# Reshaping a minibinder against an Acinetobacter B12-binding protein

Our target is a cobalamin B12-binding domain-containing protein from Acinetobacter.

Target sequence: MKAIVCTIPSDSHSWNLVFMSLFLQDHGYDVVNLGACTPISSILQEIYRNRPDLILVSTVNGHGYIEGVDIAKKLKNNNATKNIKLVIGGKVGVSGDENIKHLEVLVNSGFDGVFIENSTSDGLNEFILFLESISKEINVA

Starting minibinder: SPASFSRKIIREILRRLVRIARALASGEDEEEIRSLLERLDEKLEAFREIMGDEFAEAYDFFRSLLQYLKAKASQ

Predicted complex (target, then binder):
Amino acid sequence: MKAIVCTIPSDSHSWNLVFMSLFLQDHGYDVVNLGACTPISSILQEIYRNRPDLILVSTVNGHGYIEGVDIAKKLKNNNATKNIKLVIGGKVGVSGDENIKHLEVLVNSGFDGVFIENSTSDGLNEFILFLESISKEINVA
Amino acid sequence: SPASFSRKIIREILRRLVRIARALASGEDEEEIRSLLERLDEKLEAFREIMGDEFAEAYDFFRSLLQYLKAKASQ
Repeated sequence: MKAIVCTIPSDSHSWNLVFMSLFLQDHGYDVVNLGACTPISSILQEIYRNRPDLILVSTVNGHGYIEGVDIAKKLKNNNATKNIKLVIGGKVGVSGDENIKHLEVLVNSGFDGVFIENSTSDGLNEFILFLESISKEINVA
Repeated sequence: SPASFSRKIIREILRRLVRIARALASGEDEEEIRSLLERLDEKLEAFREIMGDEFAEAYDFFRSLLQYLKAKASQ
């Protein structure tokens, strides 16, 4: 199983990407981490170089519901890329109706999974269950 | 290089956090998980004292994630 780990163009955080890369490796993925401030063109270039089974957008700057939509629209409007599993996760701790609205926007844009942390959502645990559902096998070298 | 050394330590801490998150998801013993979290908490404070400012951003991420995992382990 192969995965891309990336973020949105405006997000300069890097340690969440390293954490998610290690997390996916522990679940049997070969991971390419594209680094902070990921241009959408870099995501496309890596897809064409080495087609992944999963693309994880990990963002913690609060702009994911805008820039994540741009990523999803670009990938889901392209026949070569629209069937790759695309997920977004990150930013902890905005309670109330704002989290629900962001979730709906992201799902409607075409993400196959949206995993956000707050006082009412167990995003990391749901992400683990999602990974297990899309892969029933330990990565075999 | 000093950056390579800091990155190795940060990756070690992240690997421990990954193992703890995995243990919570698999339903391992709460006492064992709490023990892992306490040892990691002590390690983070020790590294903060010796690593200086370049560890600061990574430390903020670690504290946020550790606090989340502690809350999950209390459930």

Every structure here is a computer model, and every effect on binding is predicted from those models, not measured.

## 1. F61Y/S64G

We begin in the binder's third helix with F61Y/S64G, a predicted loss. F61 rests against target W15, N16 and F19, while S64 has no steady partner. A new hydroxyl may suit that patch poorly, and glycine can loosen a helix, but the variant cannot be placed reliably. The starting design remains our best so far, the incumbent.

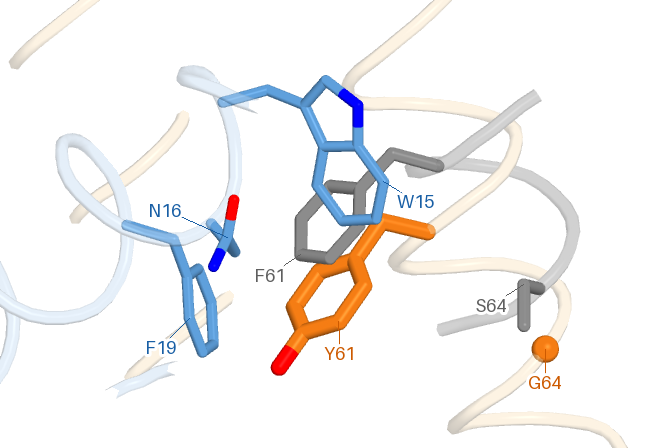
F61Y/S64G, with old side chains gray, new ones orange, and target W15, N16 and F19 blue. These views use one predicted model apiece and draw its polar contacts as dashes; only those that persist from model to model count as bonds in the text.

## 2. A58L/F61V

A58L/F61V is strongly disfavored by the calculation. Both original residues touch target W15, and no dependable binding arrangement emerges without them. Leucine may crowd the tryptophan, while valine gives up a broad aromatic face.

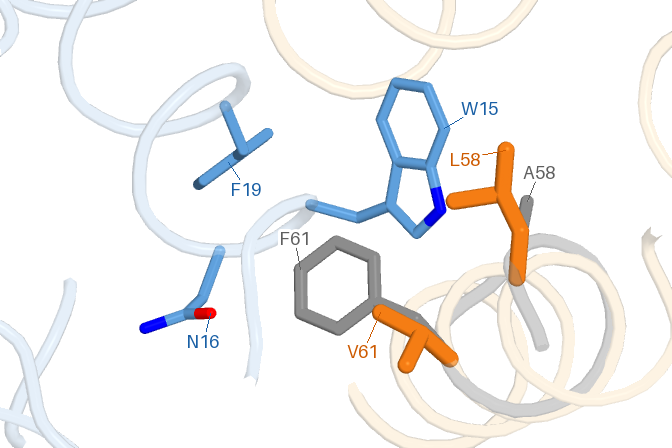
A58L/F61V laid onto the incumbent's pose, beside target W15, N16 and F19.

## 3. L65A/L69F

Further along helix 3, L65A/L69F is predicted to strengthen binding. Position 65 gives up target F19 and only grazes V92, while position 69 goes from brushing target L124 to packing against V92. Binder Y68 also moves to V92, leaving target E117 and L124. Binder A21 picks up L124, and S64 hydrogen-bonds to target K91. Redistributing bulk may improve the fit, and we keep both mutations.

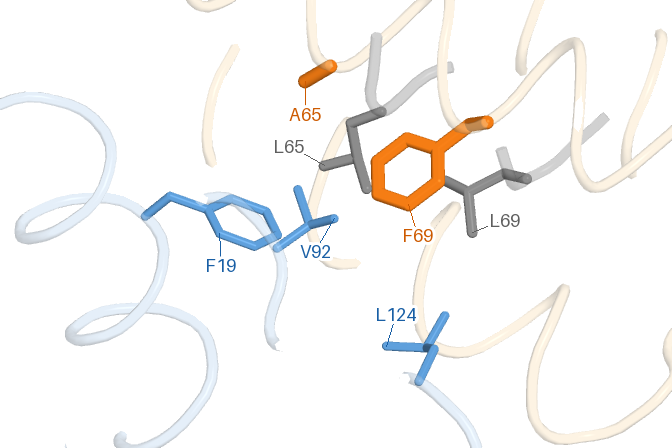
L65A/L69F with target F19, V92 and L124.

## 4. L14D/F69A

With L14D/F69A we get a large predicted loss. L14, in helix 1, sits among target W15, V18, F19 and L22, where burying a charge is probably costly. Alanine also removes the ring that meets target V92. The variant finds no convincing pose, and either mutation could be responsible.

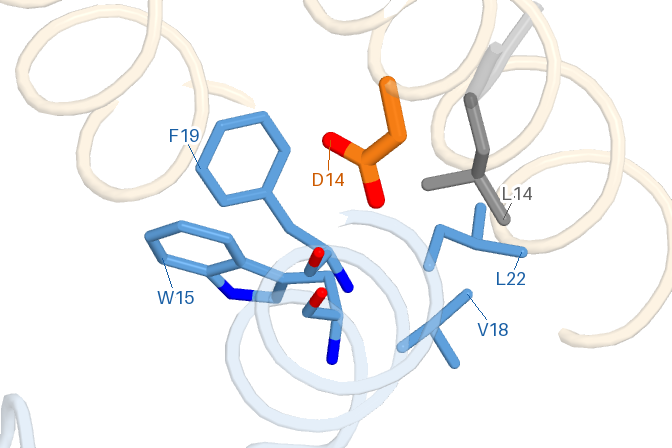
L14D with target W15, V18, F19 and L22.

## 5. E12A/F61Y

E12A/F61Y is predicted to weaken binding sharply. Position 12, in helix 1, has no steady contact either way. Y61 keeps target W15, N16 and F19 but loses K91, as does binder S64. Target L124 trades binder A21 for Y68 and F69, and Y68 swaps target V94 for E117. That rearrangement may account for the loss.

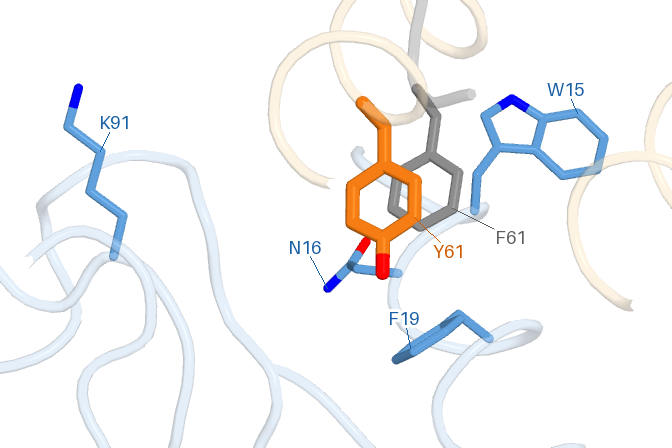
F61Y with target W15, N16, F19 and K91.

## 6. I9M/A65L

The calculation favors I9M/A65L, our new incumbent. Where alanine only skims target V92, the restored leucine reaches F19. Position 9, in helix 1, stays off the interface. Binder L14, A21 and S64 lose target V18, L124 and K91, respectively. Covering F19 plausibly outweighs those losses, though methionine may contribute indirectly.

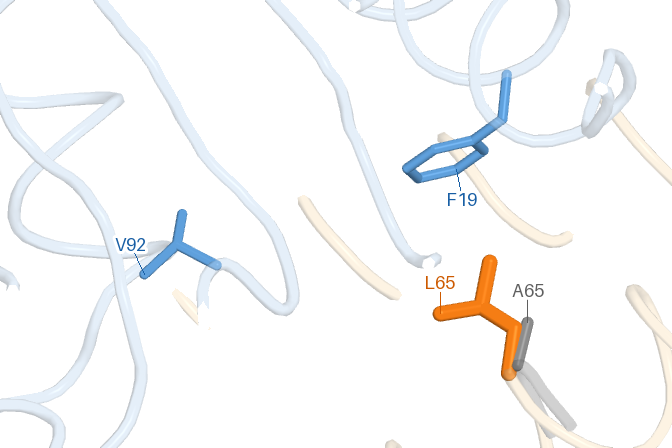
A65L with target F19 and V92.

## 7. E57D/F61Y

E57D/F61Y, both in helix 3, gives a predicted loss. The shorter acid at 57 replaces packing against target W15 with a hydrogen bond. Y61 retains the phenylalanine's partners, but binder L14 loses W15. Poorer nonpolar coverage of that tryptophan is one possible explanation.

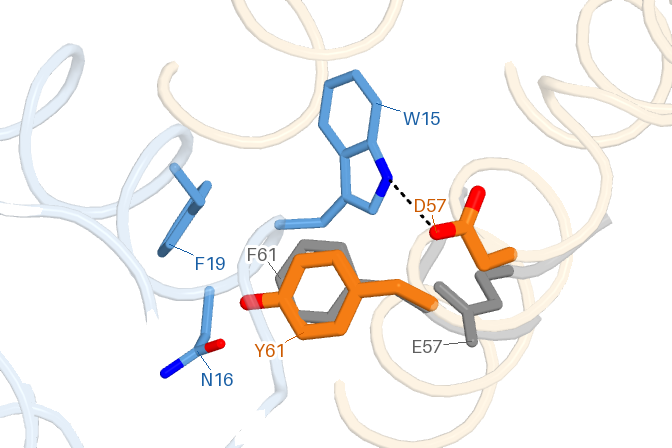
E57D/F61Y with target W15, N16 and F19.

## 8. I10L/L14Y/V18H/E57K

I10L/L14Y/V18H/E57K is heavily disfavored by the calculation. In the incumbent, I10, L14 and E57 all touch target W15, while binder V18 lies against target F19, L22, F23 and D26. Larger, more polar rings at 14 and 18 may fit this mostly oily surface badly, but with four mutations and no trustworthy pose, we cannot assign blame.

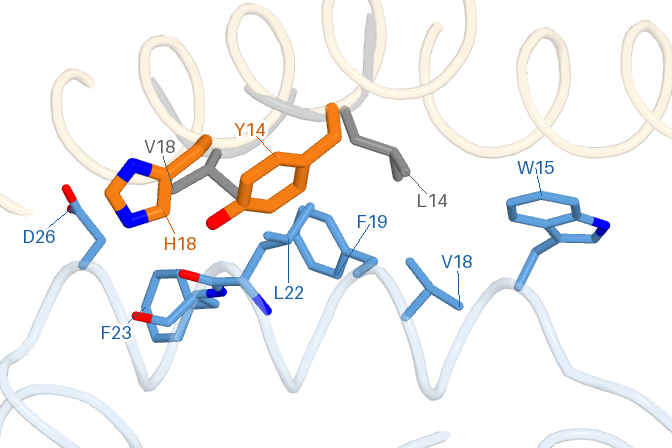
L14Y/V18H laid onto the incumbent's pose, with target W15, V18, F19, L22, F23 and D26.

## 9. R11I/E57D

R11I/E57D leaves predicted binding essentially unchanged, so the incumbent stays. In helix 1, R11 has no steady partner; its replacement grazes target V18, which binder L14 regains. D57 again hydrogen-bonds to target W15. This points toward tyrosine as the trouble in variant 7, unless I11 is offsetting a cost of aspartate.

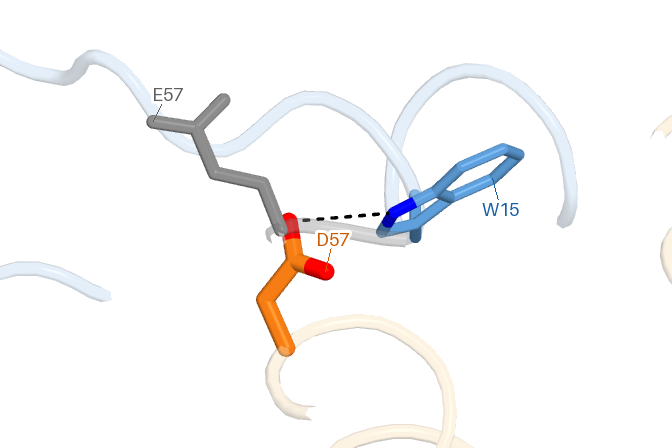
E57D with target W15.

## 10. V18F/A21V/A25K/F61Y

For V18F/A21V/A25K/F61Y, the predicted loss is large. Binder V18 and A21 both meet target F23, and A25 meets target I128. Enlarging all three could push helix 1 away, while tyrosine adds polarity beside target W15. That remains an inference, since the variant's placement is uncertain.

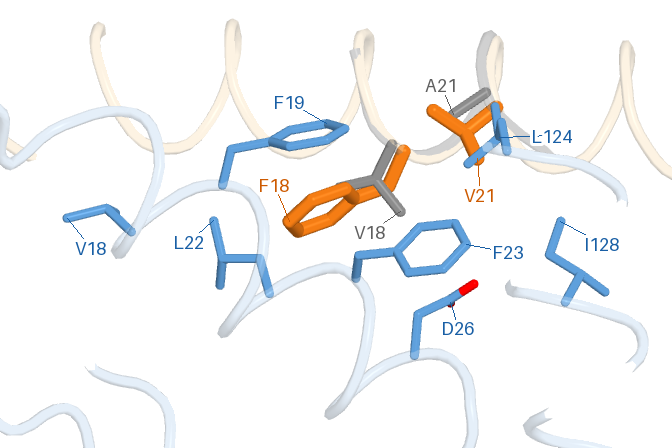
V18F/A21V laid onto the incumbent's pose, with target V18, F19, L22, F23, D26, L124 and I128.

## 11. E57M/L65W

E57M/L65W is predicted to weaken binding greatly. E57 lies against target W15, and L65 against target F19. Tryptophan may be too bulky for leucine's space, and methionine removes a charge, but we have no reliable complex in which to test either idea.

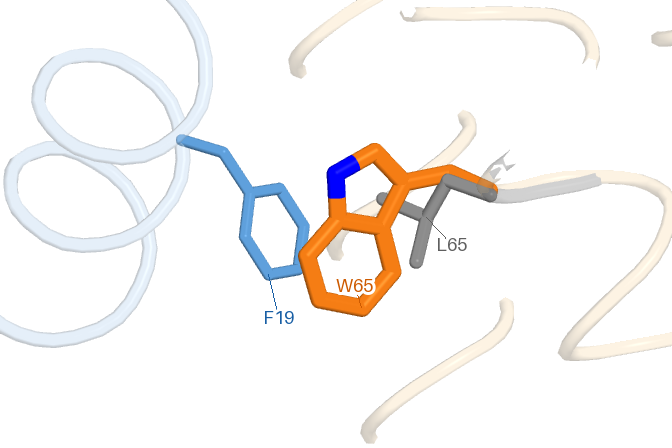
L65W laid onto the incumbent's pose, beside target F19.

## 12. R22K/Y68L

R22K/Y68L brings a predicted gain and becomes the incumbent. In helix 1, lysine preserves arginine's salt bridge to target D26 and adds packing against D26 and H27. In helix 3, L68 keeps target E117 and adds N118. Binder K72 gains E117 and a hydrogen bond to the backbone of target S121, although binder A25 loses I128. The smaller leucine may let helix 3 settle against this target loop, but either mutation could carry the gain.

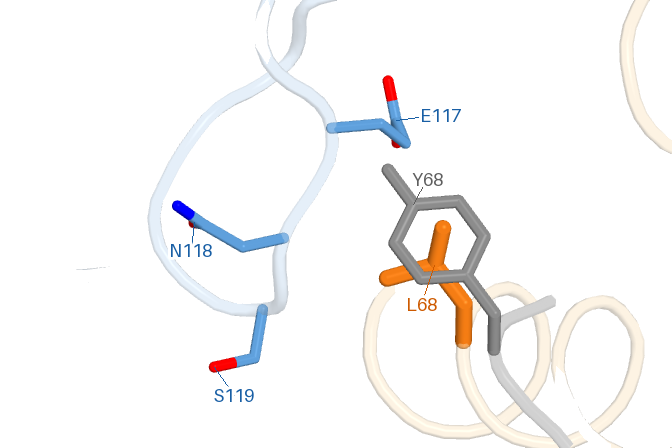
Y68L with target E117, N118 and S119.

## 13. R7Y/F61Y

The calculation disfavors R7Y/F61Y. Position 7, in helix 1, goes from no steady contact to a glancing touch on target W15, and Y61 keeps target W15, N16 and F19. The contacts do not explain this loss.

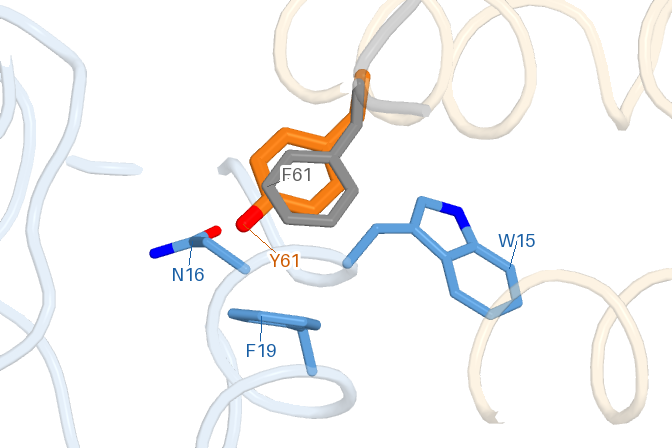
F61Y with target W15, N16 and F19.

## 14. F5R/R34D/E57D/F61Y

F5R/R34D/E57D/F61Y is favored by the calculation, and we carry all four forward. Positions 5 and 34, in helices 1 and 2, have no steady target contact before or after. D57 trades packing on target W15 for a hydrogen bond to H13, and Y61 keeps W15 but leaves N16 and F19.

The whole binder shifts. Its R7 and R11 reach target L22, its I10 moves from target W15 to F19, and its V18 releases F19 and L22. Recall that E57D/F61Y was disfavored in variant 7. The new pose may accommodate that pair better, though we cannot say which mutation drives the shift.

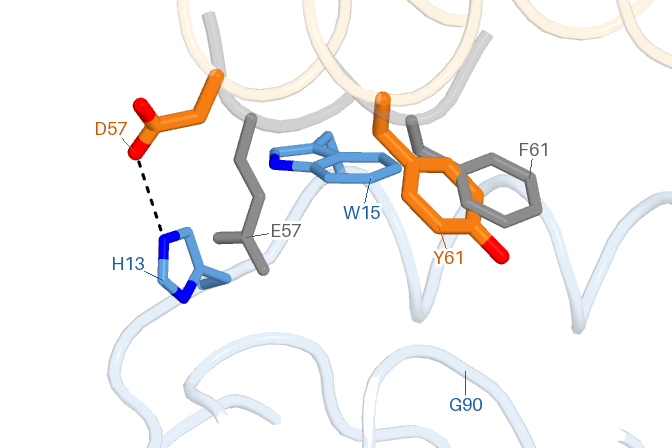
E57D/F61Y with the old binder laid onto the new pose, beside target H13, W15 and G90.

## 15. L17N/K22Q

In helix 1, L17N/K22Q produces a steep predicted loss. L17 now lies against target F19, and K22 against target I128. Asparagine would offer the aromatic ring a polar amide, and glutamine is shorter than lysine. Either might undo the packing, and the model cannot position the variant with confidence.

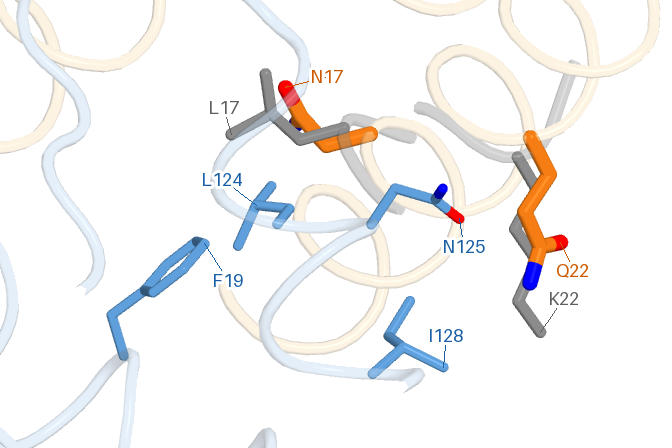
L17N/K22Q with target F19, L124, N125 and I128.

## 16. A58W/L65K

A58W/L65K is strongly disfavored by the calculation. A58 nestles against target W15, probably leaving little room for a double ring. L65 now touches target E117, so lysine might seem to offer a salt bridge, but it also sacrifices a nonpolar side chain. No credible pose emerges to separate these effects.

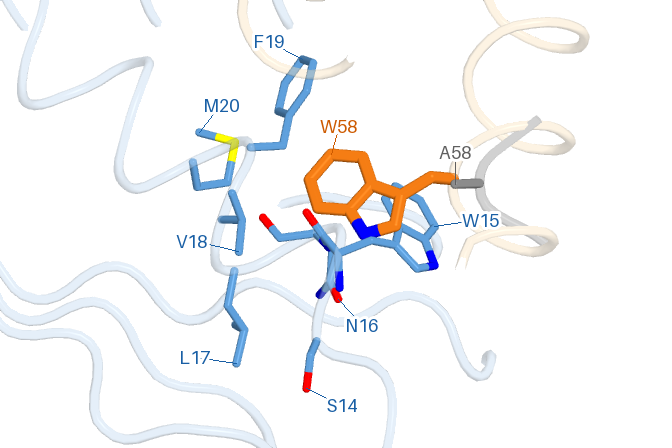
A58W laid onto the incumbent's pose, with target S14, W15, N16, L17, V18, F19 and M20.

## What this target wants

Our best design is variant 14, predicted to bind far better than the start, with a confidently modelled interface. It carries F5R/I9M/R22K/R34D/E57D/F61Y/Y68L/L69F.

Final sequence: SPASRSRKMIREILRRLVRIAKALASGEDEEEIDSLLERLDEKLEAFREIMGDEFADAYDYFRSLLQLFKAKASQ

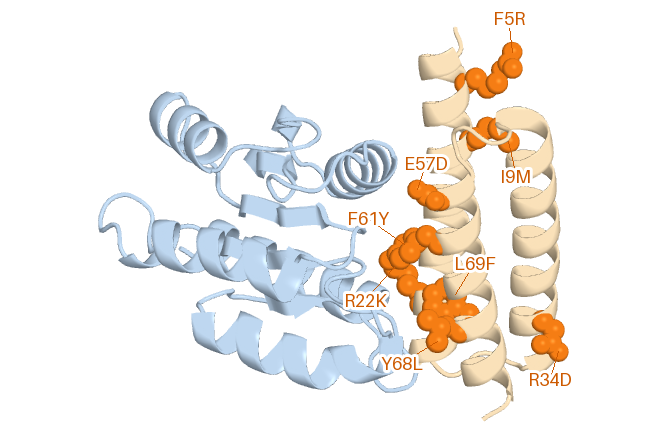
The final complex, with the target pale blue, the binder pale orange, and side chains that differ from the start as orange spheres.

The predictions favor a nonpolar center. Aliphatic binder residues I10, L14, L17 and V18 together cover target F19, L22 and F23. Aromatic F55, Y61 and F62 join the small A58 around target W15, and another small residue, A21, meets target L124.

Around that center, they favor complementary polar groups: binder R11 and R15 for target D26, D57 for target H13, and K72 for target E117, D122 and the nearby loop backbone. Binder L65, L68 and F69 supply nonpolar packing against that same loop.

They disfavor variants that put charge or polarity at binder positions 14 and 17, or extra bulk at 18, 21, 25, 58 and 65, although none of these changes is tested alone. Tyrosine at 61 calls for particular care, because the predictions favor it only in the combination that shifts the pose.